User: The target is the bacterial UPF0235 protein HRbin37_00470: MPDPAEYFITKVIVQPKSTRDEIAGYENETLRVRVTSPPQQGKANERLREVIAREFKIPKSQVKILKGEKTRIKKILIQGITEDLFKSYIAKIAK
The starting minibinder is: PNFIAILFELYRREARSRGLREVYELLRRYQDVEDDSAEEERLMRLIGRAMRGLSREEVAEVTRVLDEVEALRRALQ

Predicted structure:
Amino acid sequence: MPDPAEYFITKVIVQPKSTRDEIAGYENETLRVRVTSPPQQGKANERLREVIAREFKIPKSQVKILKGEKTRIKKILIQGITEDLFKSYIAKIAK
Amino acid sequence: PNFIAILFELYRREARSRGLREVYELLRRYQDVEDDSAEEERLMRLIGRAMRGLSREEVAEVTRVLDEVEALRRALQ
Repeated sequence: MPDPAEYFITKVIVQPKSTRDEIAGYENETLRVRVTSPPQQGKANERLREVIAREFKIPKSQVKILKGEKTRIKKILIQGITEDLFKSYIAKIAK
Repeated sequence: PNFIAILFELYRREARSRGLREVYELLRRYQDVEDDSAEEERLMRLIGRAMRGLSREEVAEVTRVLDEVEALRRALQ
């Protein structure tokens, strides 16, 4: 069970209207995420949360958007993980 | 008007601890700061630090508040 007191905050760049939903990389302290949804009306935000939840194997409710709901650049809080755990997941995805 | 910032201001006013007041103040300011500015990056770091100073119960409150904020975002679209 994730510890609700554990969290990680990161910047995300979202690429909407992509062919696949995926985490595309992590560089310069920024998570790059492709989503298939159009950019409008919170659809990209919902798909972003779904992609992150799927990839990190956490409930979608644990992915919170702090800022950037109407732009491709977002700031998120991921509940239940530390920076170290986040980076270990990213290393696995990037190989 | 930035309704998300207004919601954080309401939570700041009702906050029962100095730590919670600080987190909500920072979150409120964060909503209006220019994207990709040095101030945005500074506020993100300050929010992280302020949250690390909270008790477990206080962190749980903030995450419940973030759920309410997300509900408001959906209502505004």
Where do they meet?

Expert: The binder lies across the target's strands, covering Y7, I9 and K11, the stretch from K64 to K67, and K75, L77 and Q79. This surface mixes hydrophobic side chains with lysines, and the binder meets it with helices 2, 3 and 4 and nearby loops. Every structure and outcome here is a prediction, with no binding measurements behind it.

User: Taking the starting design as the incumbent, what does E34K+G48S do to the binder?

Expert: The mutant ranks better and becomes the incumbent. Loop position 34 only grazes target K67 with either charge. In helix 3, S48 brushes target Y7 and I9, giving up the glycine's backbone hydrogen bond to Y7, while binder R74 comes near the similarly charged target R49. These contacts do not explain the gain.

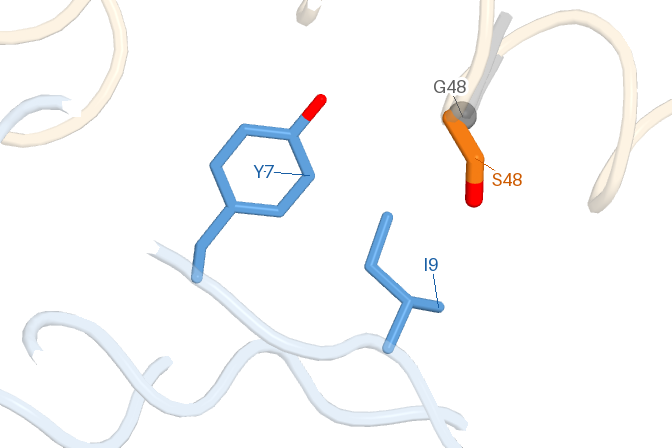
G48S beside target Y7 and I9, with the old residue in gray, the new in orange and the target's residues in blue. Each close-up shows one of several predicted models, with close polar atoms joined by dashes; the discussion ignores those that don't recur across predictions.

User: What about M44V+L66G?

Expert: It ranks far worse, and the binder can no longer be placed reliably. M44 in helix 3 rests on target I9 and K75, and binder L66 in helix 4 on target K64 and the target's own L66. Shrinking both probably removes too much hydrophobic contact, though their shares cannot be separated.

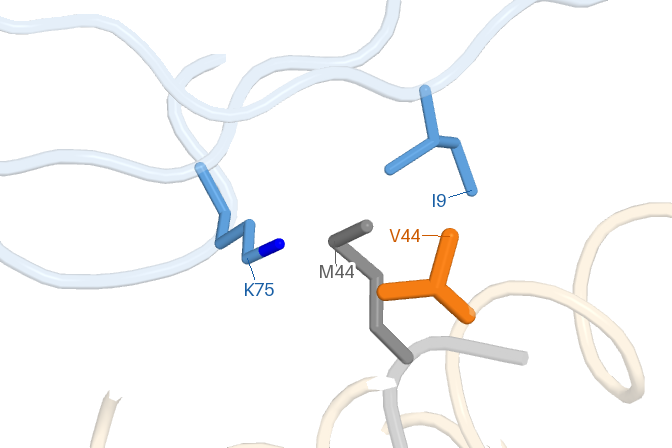
M44V with target I9 and K75.

User: And D36E?

Expert: The ranking is essentially unchanged, so the incumbent stays. This loop residue trades a salt bridge with target K11 for contact with target I73, which suggests that the bridge is replaceable.

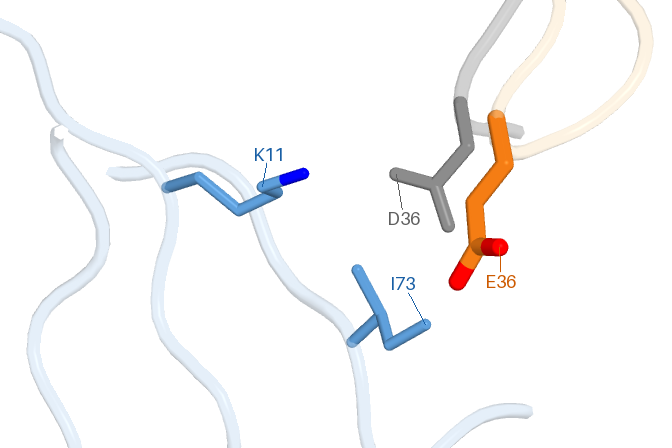
D36E with target K11 and I73.

User: How does T63N+R73I fare?

Expert: The calculation strongly disfavors it and finds no dependable arrangement of the complex. In helix 4, T63 lies against target K64 and Q79, while R73 hydrogen-bonds to the backbone of target I65 and L66 and pairs with target E69. Isoleucine cannot make those polar links, but either mutation could be responsible.

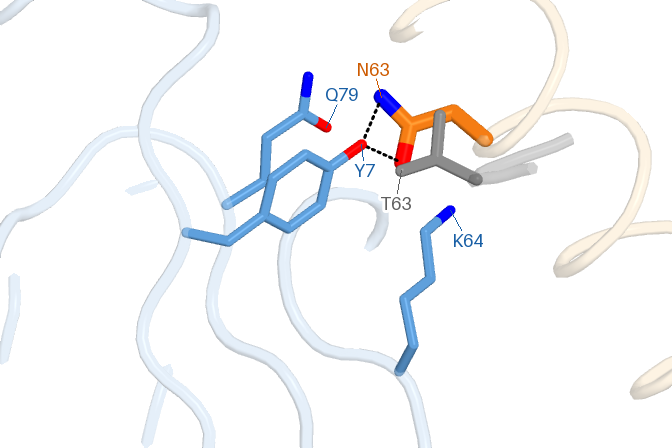
T63N with target Y7, K64 and Q79.

User: What happens with E40L+S48Y?

Expert: This mutant ranks worse. In helix 3, L40 still touches target K67 and K75 but cannot form the glutamate's salt bridges to them. Y48 spreads over target Y7, F8 and I9, which the serine hardly reaches. The lost charge pairing may outweigh that added contact, or the tyrosine may itself fit poorly.

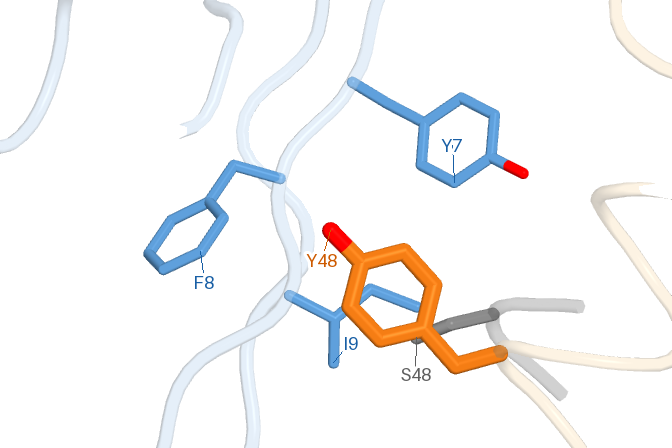
S48Y with target Y7, F8 and I9.

User: And R56M+Q77N?

Expert: It is disfavored. M56 in helix 4 gives up the arginine's salt bridge to target D3 and its contact with target A5. At the binder's tip, N77 loses a hydrogen bond to the backbone of target G42 and only skims target Q41 and K70. Contacts also rearrange elsewhere, with binder M44 leaving target K75, so the cause is hard to locate.

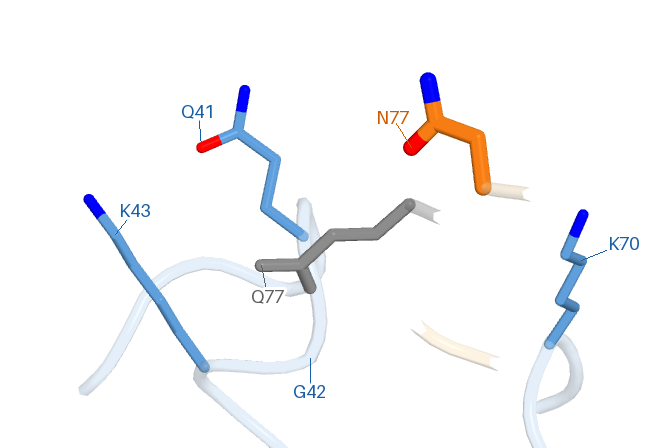
Q77N with target Q41, G42, K43 and K70.

User: What does D35Y+D36E do?

Expert: It ranks worse. Loop residue Y35 lies against target K67, G68 and T71 and hydrogen-bonds to the G68 backbone, but the aspartate's salt bridge to K67 is gone, as is the one from binder E40 to target K75. E36 again moves from target K11 to I73. Since D36E alone is neutral, D35Y is the likelier cause, perhaps because these lysines need acidic partners.

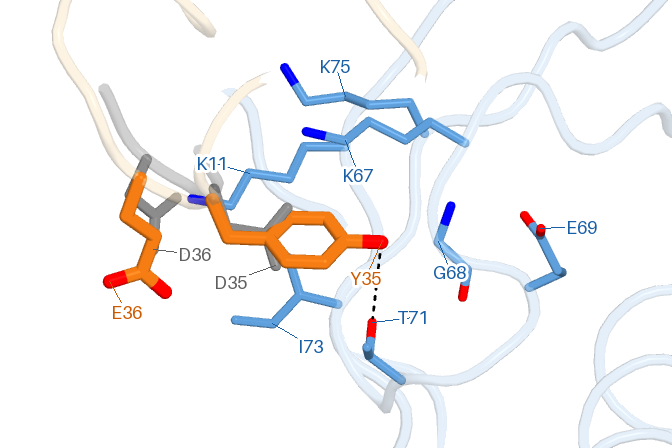
D35Y+D36E with target K11, K67, G68, T71, I73 and K75.

User: How about Y30W+E40Q?

Expert: The calculation disfavors the pair. In helix 2, W30 keeps the tyrosine's contacts with target K67 and K75 and adds target L66. Q40 touches K67 but loses both salt bridges. Both mutants that neutralize E40 fall behind, hinting that its charge matters, although each carries a second mutation.

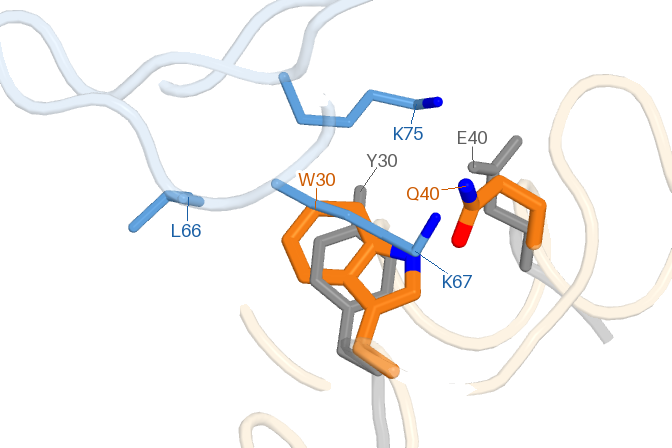
Y30W+E40Q with target L66, K67 and K75.

User: And R56P+R73A?

Expert: It ranks about level with the incumbent, which is kept. P56 loses hold of target D3 and A5, and A73 retains only a nonpolar contact with target E69. The binder settles into a different position, with its Y30 reaching target L66, its D35 pairing with target K75 and its I47 meeting target I9. These contacts may compensate, so neither arginine appears indispensable.

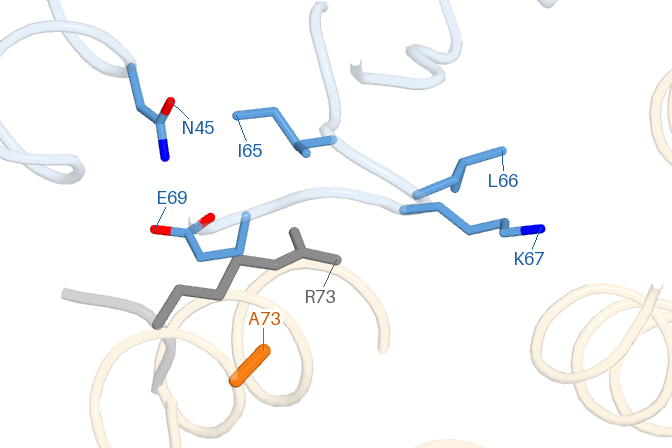
R73A with target N45, I65, L66, K67 and E69.

User: What is the effect of L27Y?

Expert: The mutant ranks far worse, with no trustworthy docked structure. L27 in helix 2 makes only glancing contact with target L66, so lost contact hardly explains this. A larger, partly polar ring may crowd the interface or disturb the binder's own core.

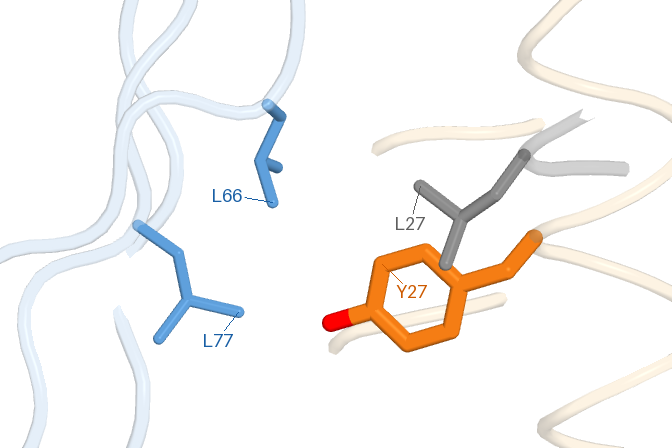
L27Y with target L66 and L77.

User: And M44F?

Expert: It ranks far better and becomes the incumbent. F44 keeps the methionine's contacts with target I9 and K75 and adds T10. A broad, rigid ring plausibly covers this strand surface more fully than methionine or valine can. Around it, binder Y30 moves from target K75 to L66, binder D36 from target K11 to I73, and binder E41 pairs with K75. Binder Q31 loses its hydrogen bond to the target L66 backbone.

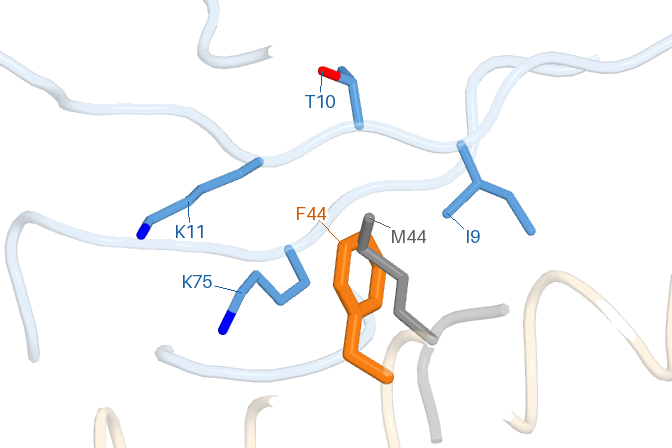
M44F with target I9, T10, K11 and K75.

User: What does Q31A+L66I give?

Expert: The calculation favors it, and both mutations are carried forward. Position 31 in helix 2 now has little contact with the target as either glutamine or alanine. I66 touches target K64 and L66 just as the leucine does. Nearby, binder Y30 gains a backbone hydrogen bond to target K67, binder T63 meets target L77, and binder E70 meets target K64. The binder may be seated more snugly, but neither mutation can be credited alone.

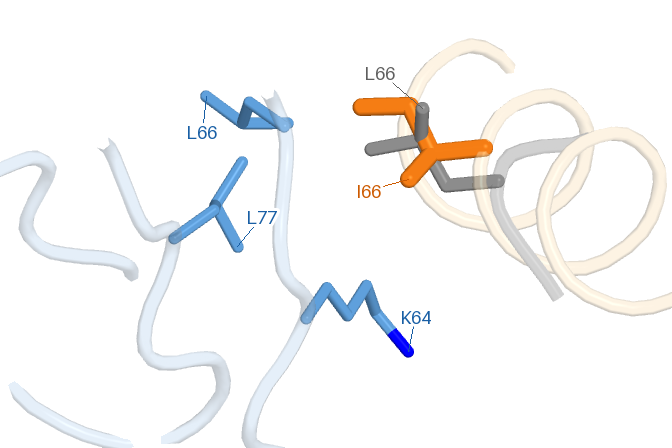
Binder L66I with target K64, L66 and L77.

User: What about I66Y?

Expert: It is strongly disfavored. Y66 still touches target K64 and L66 and adds a hydrogen bond to the target I65 backbone. However, binder E70 loses its salt bridge to target R49 and its contact with K64, and binder D35 leaves target T71. The ring seems too bulky for its neighbors to stay in place.

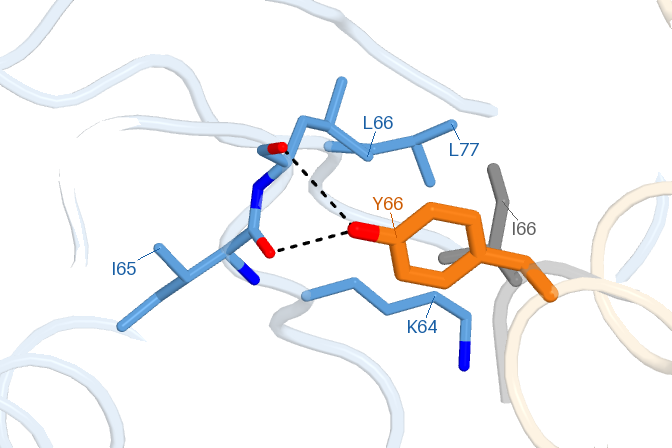
I66Y with target K64, I65, L66 and L77.

User: And R45A+I66T?

Expert: This one ranks worse. A45 in helix 3 loses the salt bridge to target E29, and T66 swaps hydrophobic contact with target K64 and L66 for a hydrogen bond to K64. Binder M51 also leaves target I9, and binder T63 loses its contact with target L77 and its hydrogen bond to Q79. The results at position 66 fit a preference for a medium-sized aliphatic side chain, though R45A may contribute here.

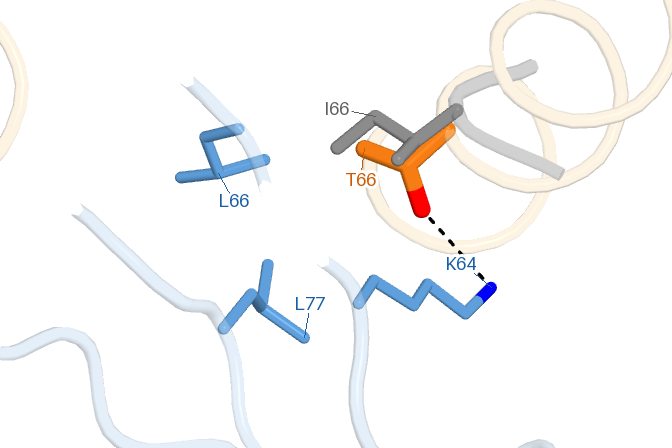
I66T with target K64, L66 and L77.

User: How does Y30R+V59I compare?

Expert: It ranks far worse, and the binder's placement becomes uncertain. Y30 lies over target L66 and K67, while V59 in helix 4 sits against target A5 and Y7. Arginine would bring a positive charge toward the target's lysines, and isoleucine could overfill a close fit. Either or both may be at work.

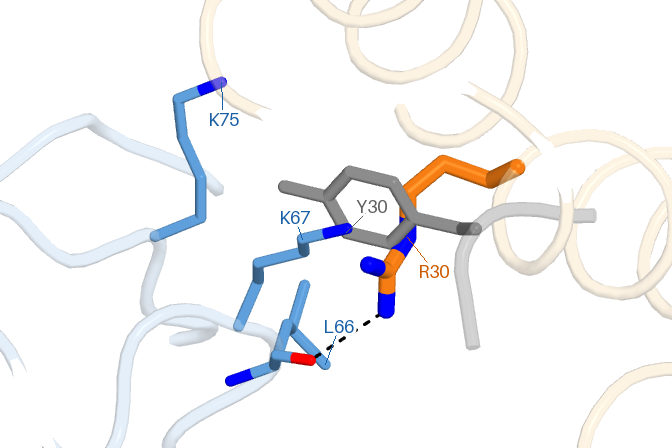
Y30R with target L66, K67 and K75.

User: What happens with R73D?

Expert: The calculation disfavors it. D73 makes no lasting contact, losing the hydrogen bond to the target I65 backbone and the salt bridge to target E69. Binder I66 and E70 also leave target K64, and E70 parts from target R49. Since alanine is tolerated in an earlier double mutant, repulsion from E69 may matter more than the missing arginine.

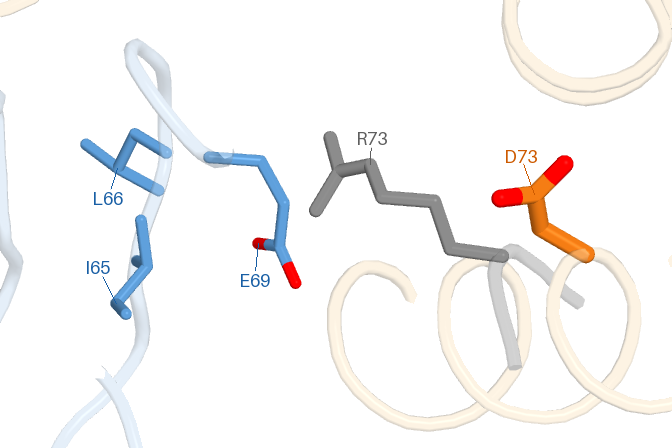
R73D with target I65, L66 and E69.

User: And A31Y+R45I?

Expert: The mutant ranks worse. Y31 lies against target L66 and K67 and hydrogen-bonds to the L66 backbone, but binder Y30 loses its own contact with that leucine, so the rings may compete. I45 gives up the salt bridge to target E29, and binder M51 leaves target I9. Both mutants lacking R45 share these two losses, though neither isolates that position.

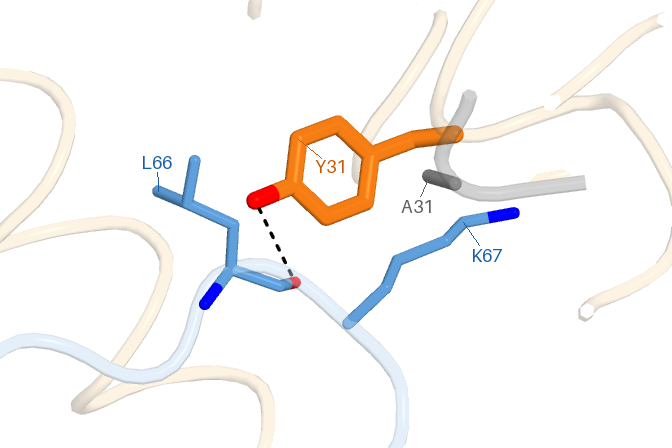
A31Y with target L66 and K67.

User: What does M51S do?

Expert: It ranks far worse, leaving no credible model of the complex. M51 in helix 3 rests on target Y7 and I9 and makes a backbone hydrogen bond to Y7. A short, polar serine cannot cover that hydrophobic patch, which suggests that the methionine is an anchor.

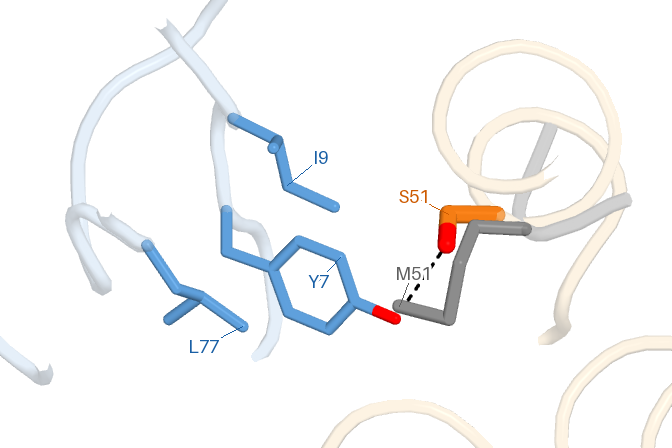
M51S with target Y7, I9 and L77.

User: And T63K?

Expert: The calculation strongly disfavors it. T63 fits against target L77 and Q79 and hydrogen-bonds to Q79. The lysine still touches Q79 but reaches out to the backbone of target P4 and E6, losing L77, while binder M51 loses target I9. A long, charged side chain probably cannot occupy the threonine's compact niche.

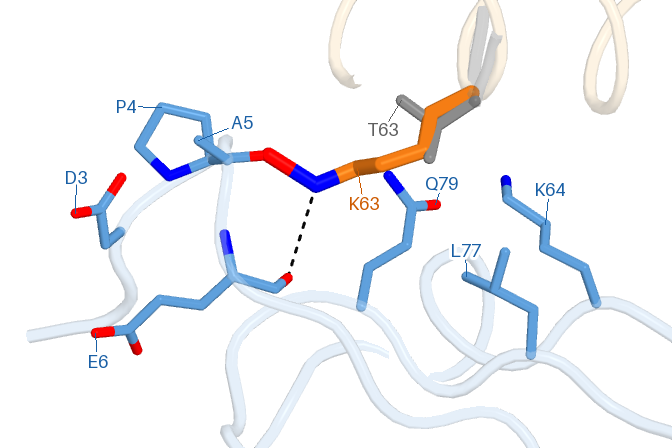
T63K with target P4, E6, L77 and Q79.

User: Which design comes out best overall?

Expert: The incumbent carrying Q31A+E34K+M44F+G48S+L66I, which ranks far better than the start and has a confidently predicted interface. Its sequence is: PNFIAILFELYRREARSRGLREVYELLRRYADVKDDSAEEERLFRLISRAMRGLSREEVAEVTRVIDEVEALRRALQ

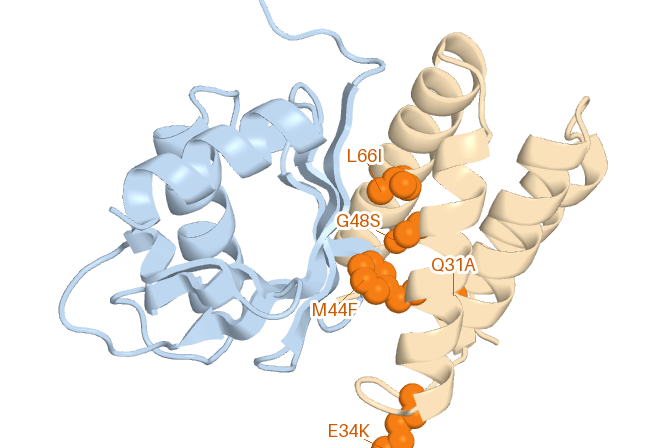
The whole final complex, with the target in pale blue, the binder in pale orange and the side chains that differ from the start as orange spheres.

User: What does this target want from a binder?

Expert: The predictions favor hydrophobic coverage of its strands, with the clearest evidence for phenylalanine at binder position 44, over target I9, T10 and K75, and methionine at 51, over target Y7 and I9. They also favor a medium-sized aliphatic residue at 66, against target K64 and L66, and a compact threonine at 63, beside target L77 and Q79.

Paired mutations give weaker support for keeping binder Y30 over target L66 and K67, acids at 35 and 40 facing target K67 and K75, and arginine at 45 opposite target E29. Position 36 accepts either acid, and the arginines at 56 and 73 look negotiable.

The calculation disfavors tyrosine at 27 or 66, serine at 51, lysine at 63 and aspartate at 73 near target E69. Extra contacts or hydrogen bonds from a larger side chain are not enough by themselves, and several mutants that add them lose neighboring interactions and rank worse.